# A minibinder at the N-terminal strand of a thioesterase-like domain

The surface covered by this binder is an exposed strand at the N-terminus of its target, a fluoroacetyl-CoA-specific thioesterase-like domain-containing protein from Bacteroidales. The strand offers backbone hydrogen bonds along its edge and hydrophobic side chains near its start.

Target sequence: MLIFMKTFTQTIHVDSSMTASKLGSGSLNVFATPAMVAWMENTAILSIENLEEGQTTVGIEINVKHLKASKVSEEITFTSTLIRQEKRIYEFEITAHDSKSNLIGSATHKRATVEIERFMRKLDK

Starting binder, 64 residues: DKNKKRRYKIHARLENKDIYEVIVYYFVDGKEKSEAEYYVDRKDLDEFLKRYEGDDVEIIIDEN

Modelled complex:
């Protein structure tokens, strides 16, 4: 049986490890853009099923808008929607909303299925 | 965490004669943590639901 997940949604709380000042991506104690991007990728990854043993996906493109700042302790809800899958390529649209339903960020994202052992060997050459 | 109460709710609705729209909600201590939307062939629904055997799960199937 092949399993097809169209959308995946998850909620996180912003903590002090995720701030711009902590990560060095800015001076403010707010949800860092790179932290938001990491959660966007994680949300897309969690939606991918039907990988064979020895396979994973790697990110090959992400285009991100960070539209609104968020404080520590805010809840952010991420939604990944699978737009297209052709062979080993997955394409997603990803949104992030705060607890008041404000859009705080959006992205388009592409991931490619790779064979883990072969992929890692190419890095050694 | 092993002490947290984890629960699924699954709502399958027949979208057309051949396909279910299936939404899987995941809760920890009564709070929704994630939800996933699938399209599942009608013939595959029983096999799909077996993924949740052994879990605390509520299943609702709408065919009309």

Initially, the binder's third strand pairs with target K6, T7, T9 and T11, while its helix lies against target M1, I3 and E49. All structures and effects on binding described here are computed, not measured. Each candidate changes the running best, at first the starting binder, and is compared with it.

## The paired strand and the adjoining helix

If E35D and F48M are made together, the binder is predicted to bind much worse. E35 pairs through its backbone with target T9, and F48 rests on target M1, but the candidate has no reliable placement. Aspartate's poor fit to strands or the loss of the aromatic ring could be responsible.

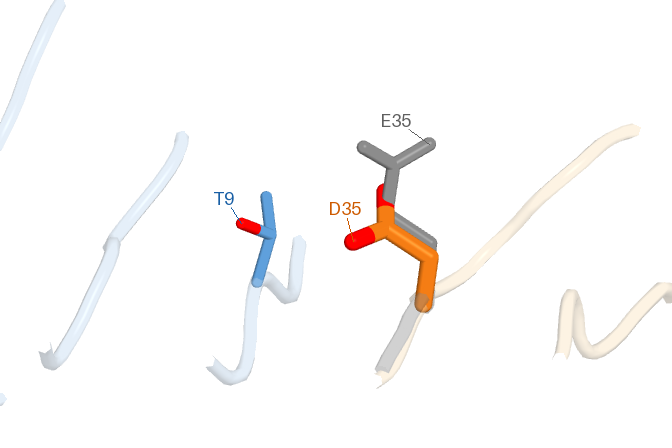
E35D near target T9, overlaid on the earlier pose, with the old side chain gray, the new one orange and target residues blue. Throughout, dashed lines are the polar contacts of just the one model drawn; only those that persist from model to model count as bonds in the text.

When introduced into this binder, K33Y greatly impairs predicted binding. K33 shares backbone hydrogen bonding with target T11, and with tyrosine the complex becomes uncertain. Tyrosine has the same backbone groups, so that contact does not explain the loss.

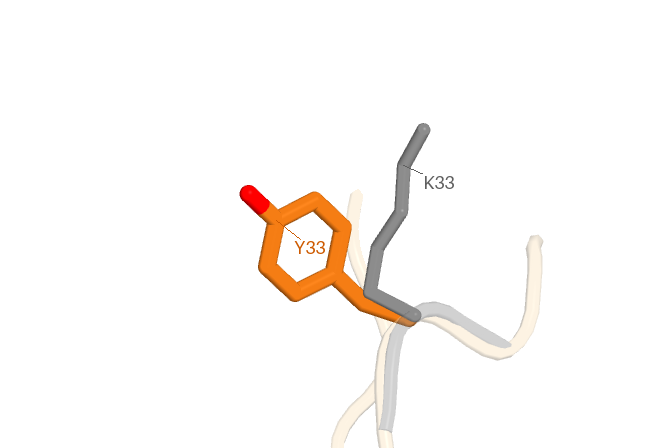
K33Y overlaid on the earlier pose, with no target residue near enough to draw.

K33I may render the binder less potent, according to the prediction. Again, no dependable pose replaces the pairing with target T11. Isoleucine normally suits strands, so this position may instead disfavor large, hydrophobic side chains.

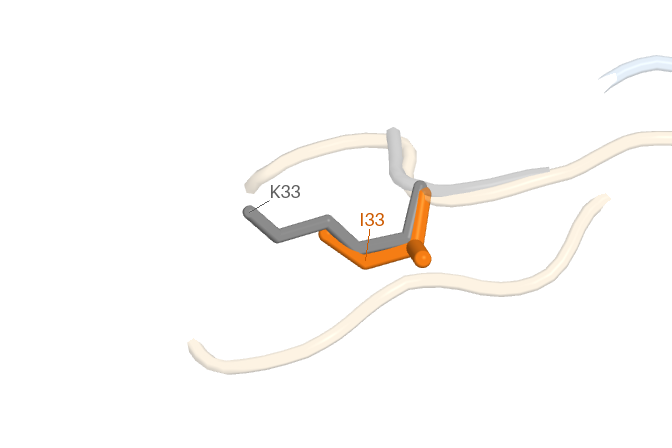
K33I, with no target residue in drawing range.

E35F with E37D is expected to leave binding about as it is. F35 keeps the backbone bond to target T9 and adds packing against it. D37 still pairs with target K6 and T7 but lacks glutamate's additional hydrogen bond to T7. The effects may cancel, or both may be small.

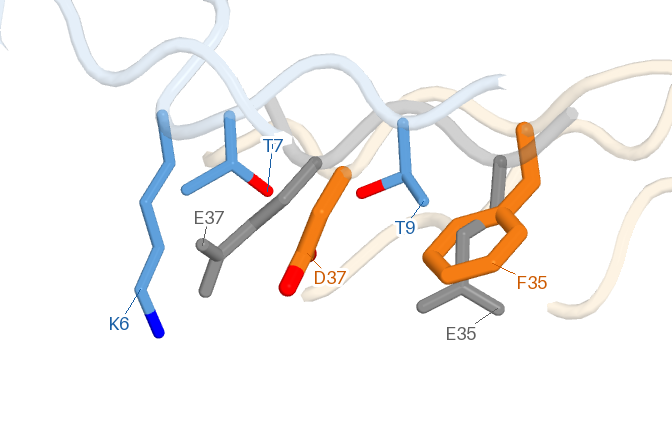
E35F and E37D beside target K6, T7 and T9.

If Y39F and F48L are made, modelled binding is far weaker. The original rings lie against target K6 and M1, respectively, and the candidate cannot be placed with confidence. Both candidates lacking F48 fare badly, which suggests that its ring matters, although removing the Y39 hydroxyl could also contribute.

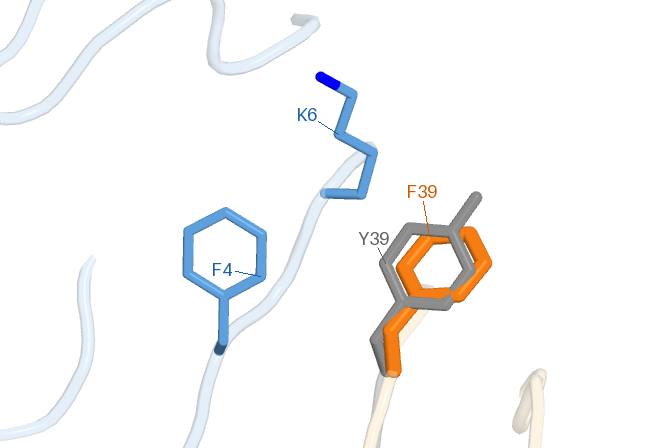
Y39F overlaid on the earlier pose, near target F4 and K6.

On its own, E35K improves predicted binding. Lysine preserves the backbone bond to target T9 and also packs against that threonine. Its long aliphatic stem may suit the site, but phenylalanine made similar contact without a net gain, so charge may also matter. This candidate becomes the running best.

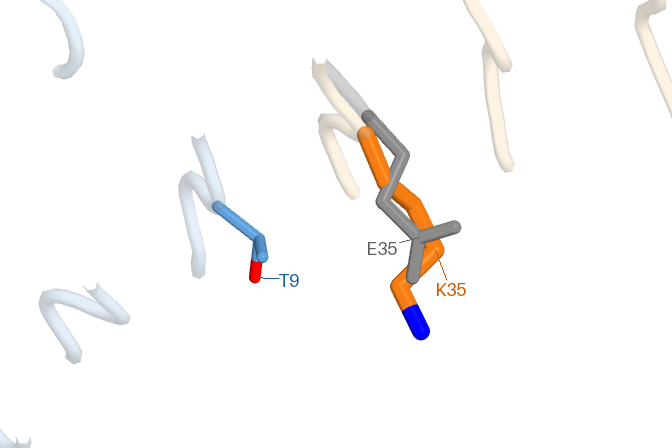
E35K beside target T9.

K33T with E37V leaves the binder about equally potent in the computed comparison. Backbone pairing persists from T33 to target T11 and from V37 to target K6 and T7. The additional hydrogen bond from E37 to T7 disappears and seems dispensable. Both new residues suit strands, and threonine keeps position 33 polar.

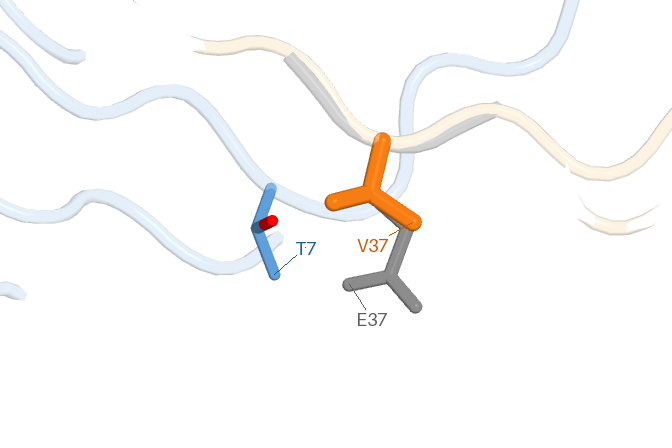
E37V beside target T7.

E37D with R51Q is expected to weaken binding. D37 retains its backbone pairing. On the helix, R51 packs against target I3 and forms a salt bridge with target E49, whereas the shorter, neutral glutamine makes no lasting contact. Since E37D was tolerated in an earlier combination, R51Q is the likelier cause, though it is not isolated.

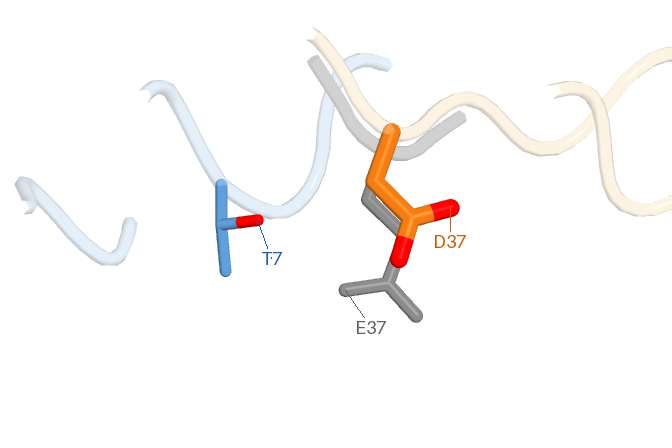
E37D next to target T7.

## The target's N-terminal tip and the middle of the strand

If K35R and D44L are made, the binder is predicted to bind better. R35 meets target T9 much as lysine did. On the helix, D44 touched only target M1, while leucine reaches M1, L2 and I3, plausibly because a nonpolar side chain suits this hydrophobic patch.

Binder V40 now contacts target I3, and binder D41 packs on target M1 and pairs with the L2 backbone, while binder E47 leaves M1. The new contacts point to D44L, although neither change is tested alone. Both carry forward into the running best.

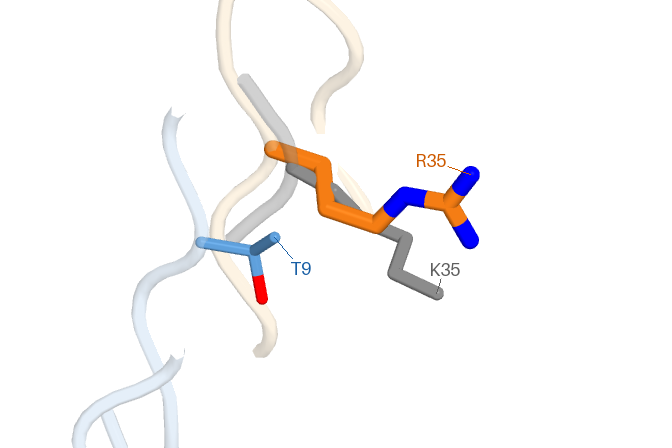
K35R beside target T9.

When introduced together, K33R, S34K and R35K sharply impair predicted binding. S34 fits against target F8 and Q10, whereas K34 only grazes T7 and T9. R33 exchanges backbone pairing with target T11 for a salt bridge to target E75. K35 keeps its backbone bond but stops packing on T9, and binder D41 leaves target M1. A long side chain at 34 may be prying the strands apart.

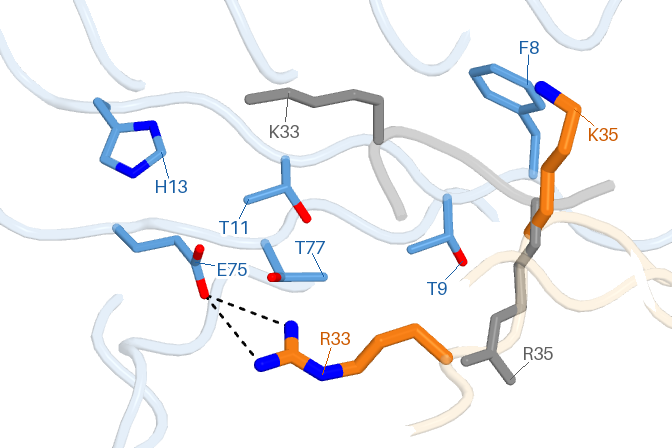
R35K and K33R with target F8, T9, T11, H13, E75 and T77.

Combining I19V, S34K and R35K yields a binder modelled as far less potent. Position 19, on the second strand, has no stable target contact either way. K34 again loses serine's fit against target F8 and Q10, binder K33 unpairs from target T11, and binder Y38 leaves target E49. New contacts from binder K35 to target F8 and from binder E37 to target K6 and T7 do not compensate. This candidate shares S34K and R35K with the preceding one, so either could be responsible.

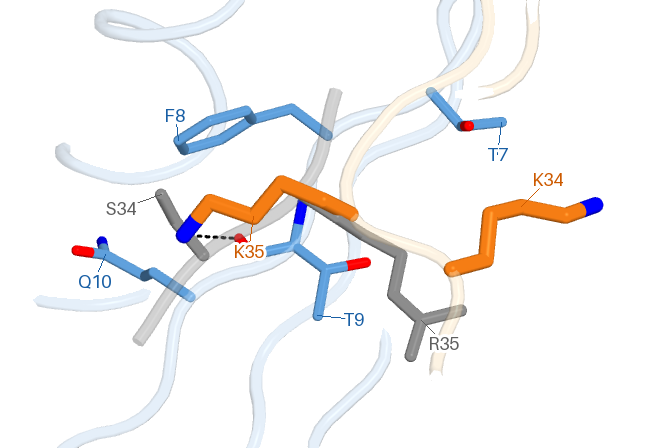
R35K and S34K with target T7, F8, T9 and Q10.

K33R alone is expected to leave binding essentially unchanged. Arginine, polar and flexible like lysine, maintains the backbone pairing with target T11. It is therefore unlikely to explain the earlier loss by itself.

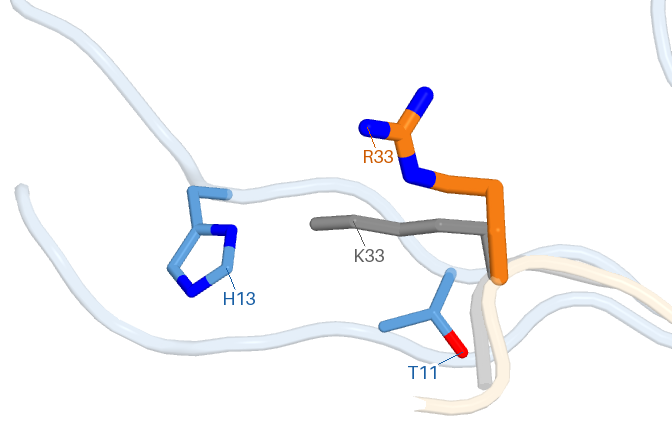
K33R near target T11 and H13.

If D41N and L44M are made, predicted binding stays about the same. N41 keeps the backbone bond to target L2 and packs on L2 instead of M1. M44 also gives up target M1 but still covers L2 and I3, so another nonpolar side chain appears to serve here.

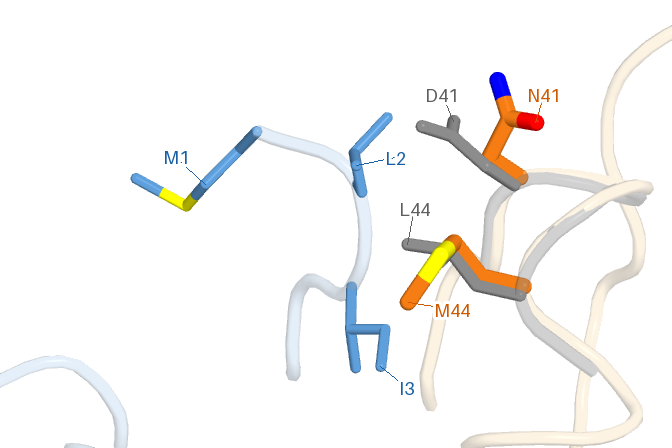
L44M and D41N against target M1, L2 and I3.

## The pairing near target T11 and the surrounding positions

When introduced as a set, E32F, K33R and R35K improve predicted binding. E32 had no persistent target contact, while F32 lays its ring against target T11. R33 adds hydrogen bonding to T11, K35 keeps the contacts with target T9, and binder E37 gains packing on target T7.

Because K33R alone was neutral, the new ring is a plausible contributor, but its effect is not isolated. The gain also suggests that R35K was not the main problem earlier. This candidate becomes the running best.

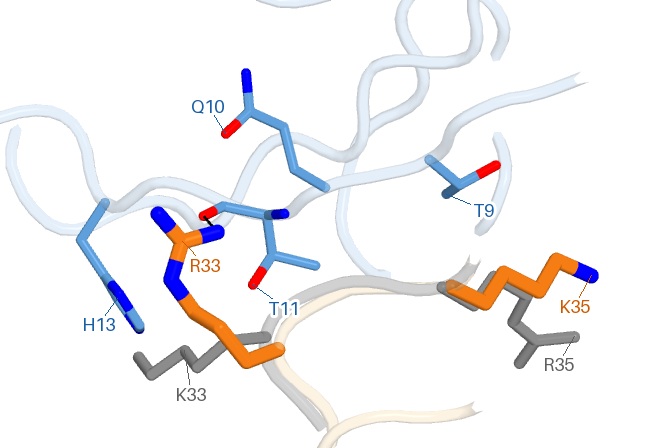
K33R and R35K with target T9, Q10, T11 and H13.

E21D with S34K may render the binder less potent, by the computed result. Position 21, on the second strand, stays out of steady contact, and K34 again merely brushes target T7 and T9. Binder F32 leaves target T11, and R33 trades its backbone pairing there for packing and a salt bridge to target E75. Binder K31 loses its own bridge to E75, while binder D29 comes unfavorably close to that like charge. S34K is common to every candidate showing this unpairing, which implicates it.

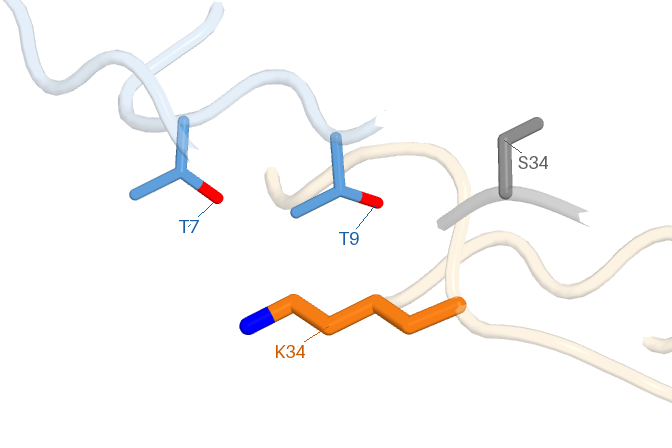
S34K near target T7 and T9, with the old binder overlaid on the new pose.

I60V is expected to have little effect on binding. Neither residue at this fourth-strand position steadily touches the target. The salt bridge from binder K31 to target E75 disappears, suggesting that it contributes little.

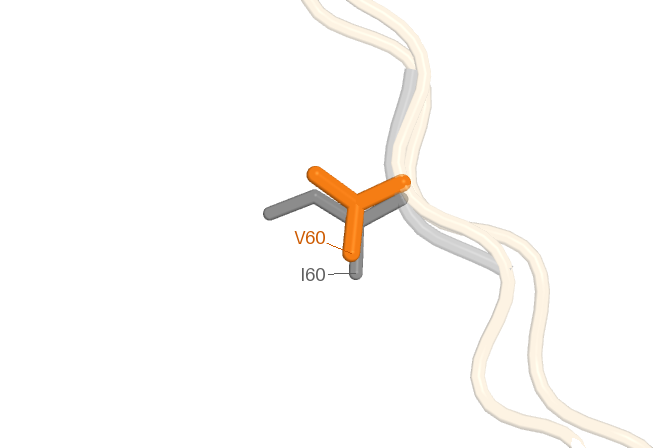
I60V, with no target residue near enough to show.

If K31R and Y38L are made, the binder is predicted to bind far worse. K31 contacts target H13 and E75, while Y38 spans target I3, F4 and M5 and hydrogen bonds to E49. The candidate has no trustworthy pose. Leucine lacks both the broad ring and the hydroxyl, making it a likelier cause than the conservative K31R, though the two are not separated.

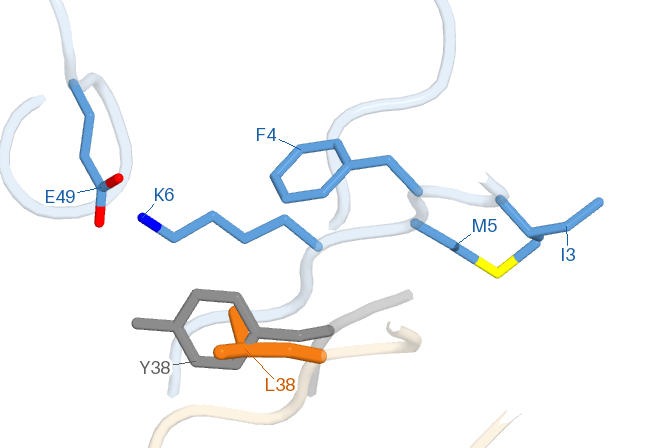
Y38L with target I3, F4, M5, K6 and E49.

Introduced alone, I19V has no appreciable effect on predicted binding. Neither isoleucine nor valine holds a target contact, so this change was probably a bystander in its earlier combination.

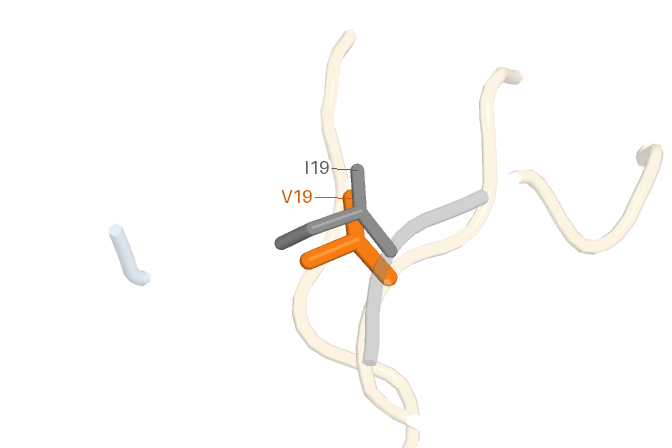
I19V, with no target residue close enough to appear.

A36K leaves the binder about equally potent in the prediction. Alanine touches target M5, and lysine keeps that contact while adding packing on F8 and a salt bridge with E49. The added contacts bring no evident gain, perhaps because restraining a flexible side chain has a cost, and the change is not retained.

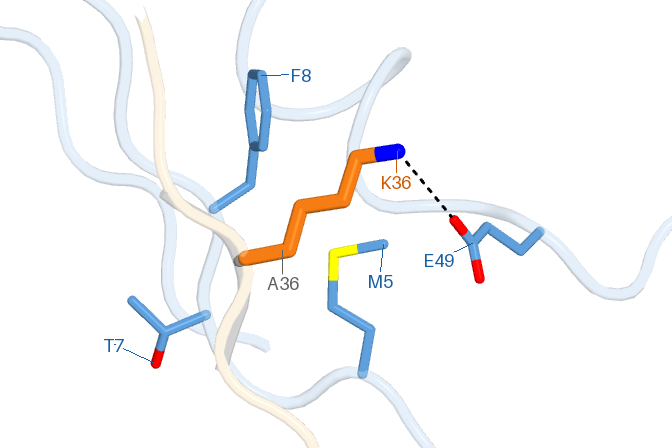
A36K among target M5, T7, F8 and E49.

## The complete interface

The best design overall carries E32F, K33R, E35K and D44L relative to the start. Its interface is modelled with confidence, and it is predicted to bind far better than the starting binder.

Final sequence: DKNKKRRYKIHARLENKDIYEVIVYYFVDGKFRSKAEYYVDRKLLDEFLKRYEGDDVEIIIDEN

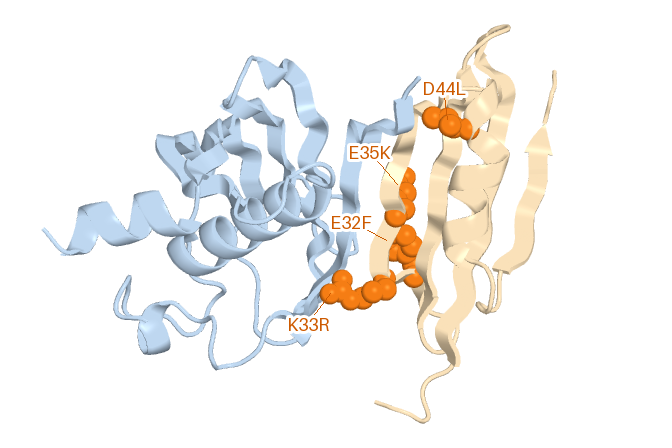
The final complex, with the target pale blue, the binder pale orange and side chains that differ from the start as orange spheres.

The predictions favor a binder strand whose backbone pairs along the target from L2 to T11, through binder positions 41, 39, 37, 35 and 33. Position 33 appears to need a polar residue, and position 35 does well with lysine or arginine against target T9, while position 37 is more permissive. They also favor nonpolar cover, with leucine or methionine at binder 44 over target L2 and I3, and phenylalanine at binder 32 against target T11, though both inferences rest on combined changes.

On similarly indirect evidence, the binder should keep the small S34 against target F8 and Q10, the rings of Y38, Y39 and F48 around the target's first residues, and the positive R51 opposite target E49. The predictions disfavor tyrosine or isoleucine at 33, lysine at 34, and possibly aspartate at 35. An added salt bridge is no assurance of better predicted binding, especially when it comes at the expense of backbone pairing.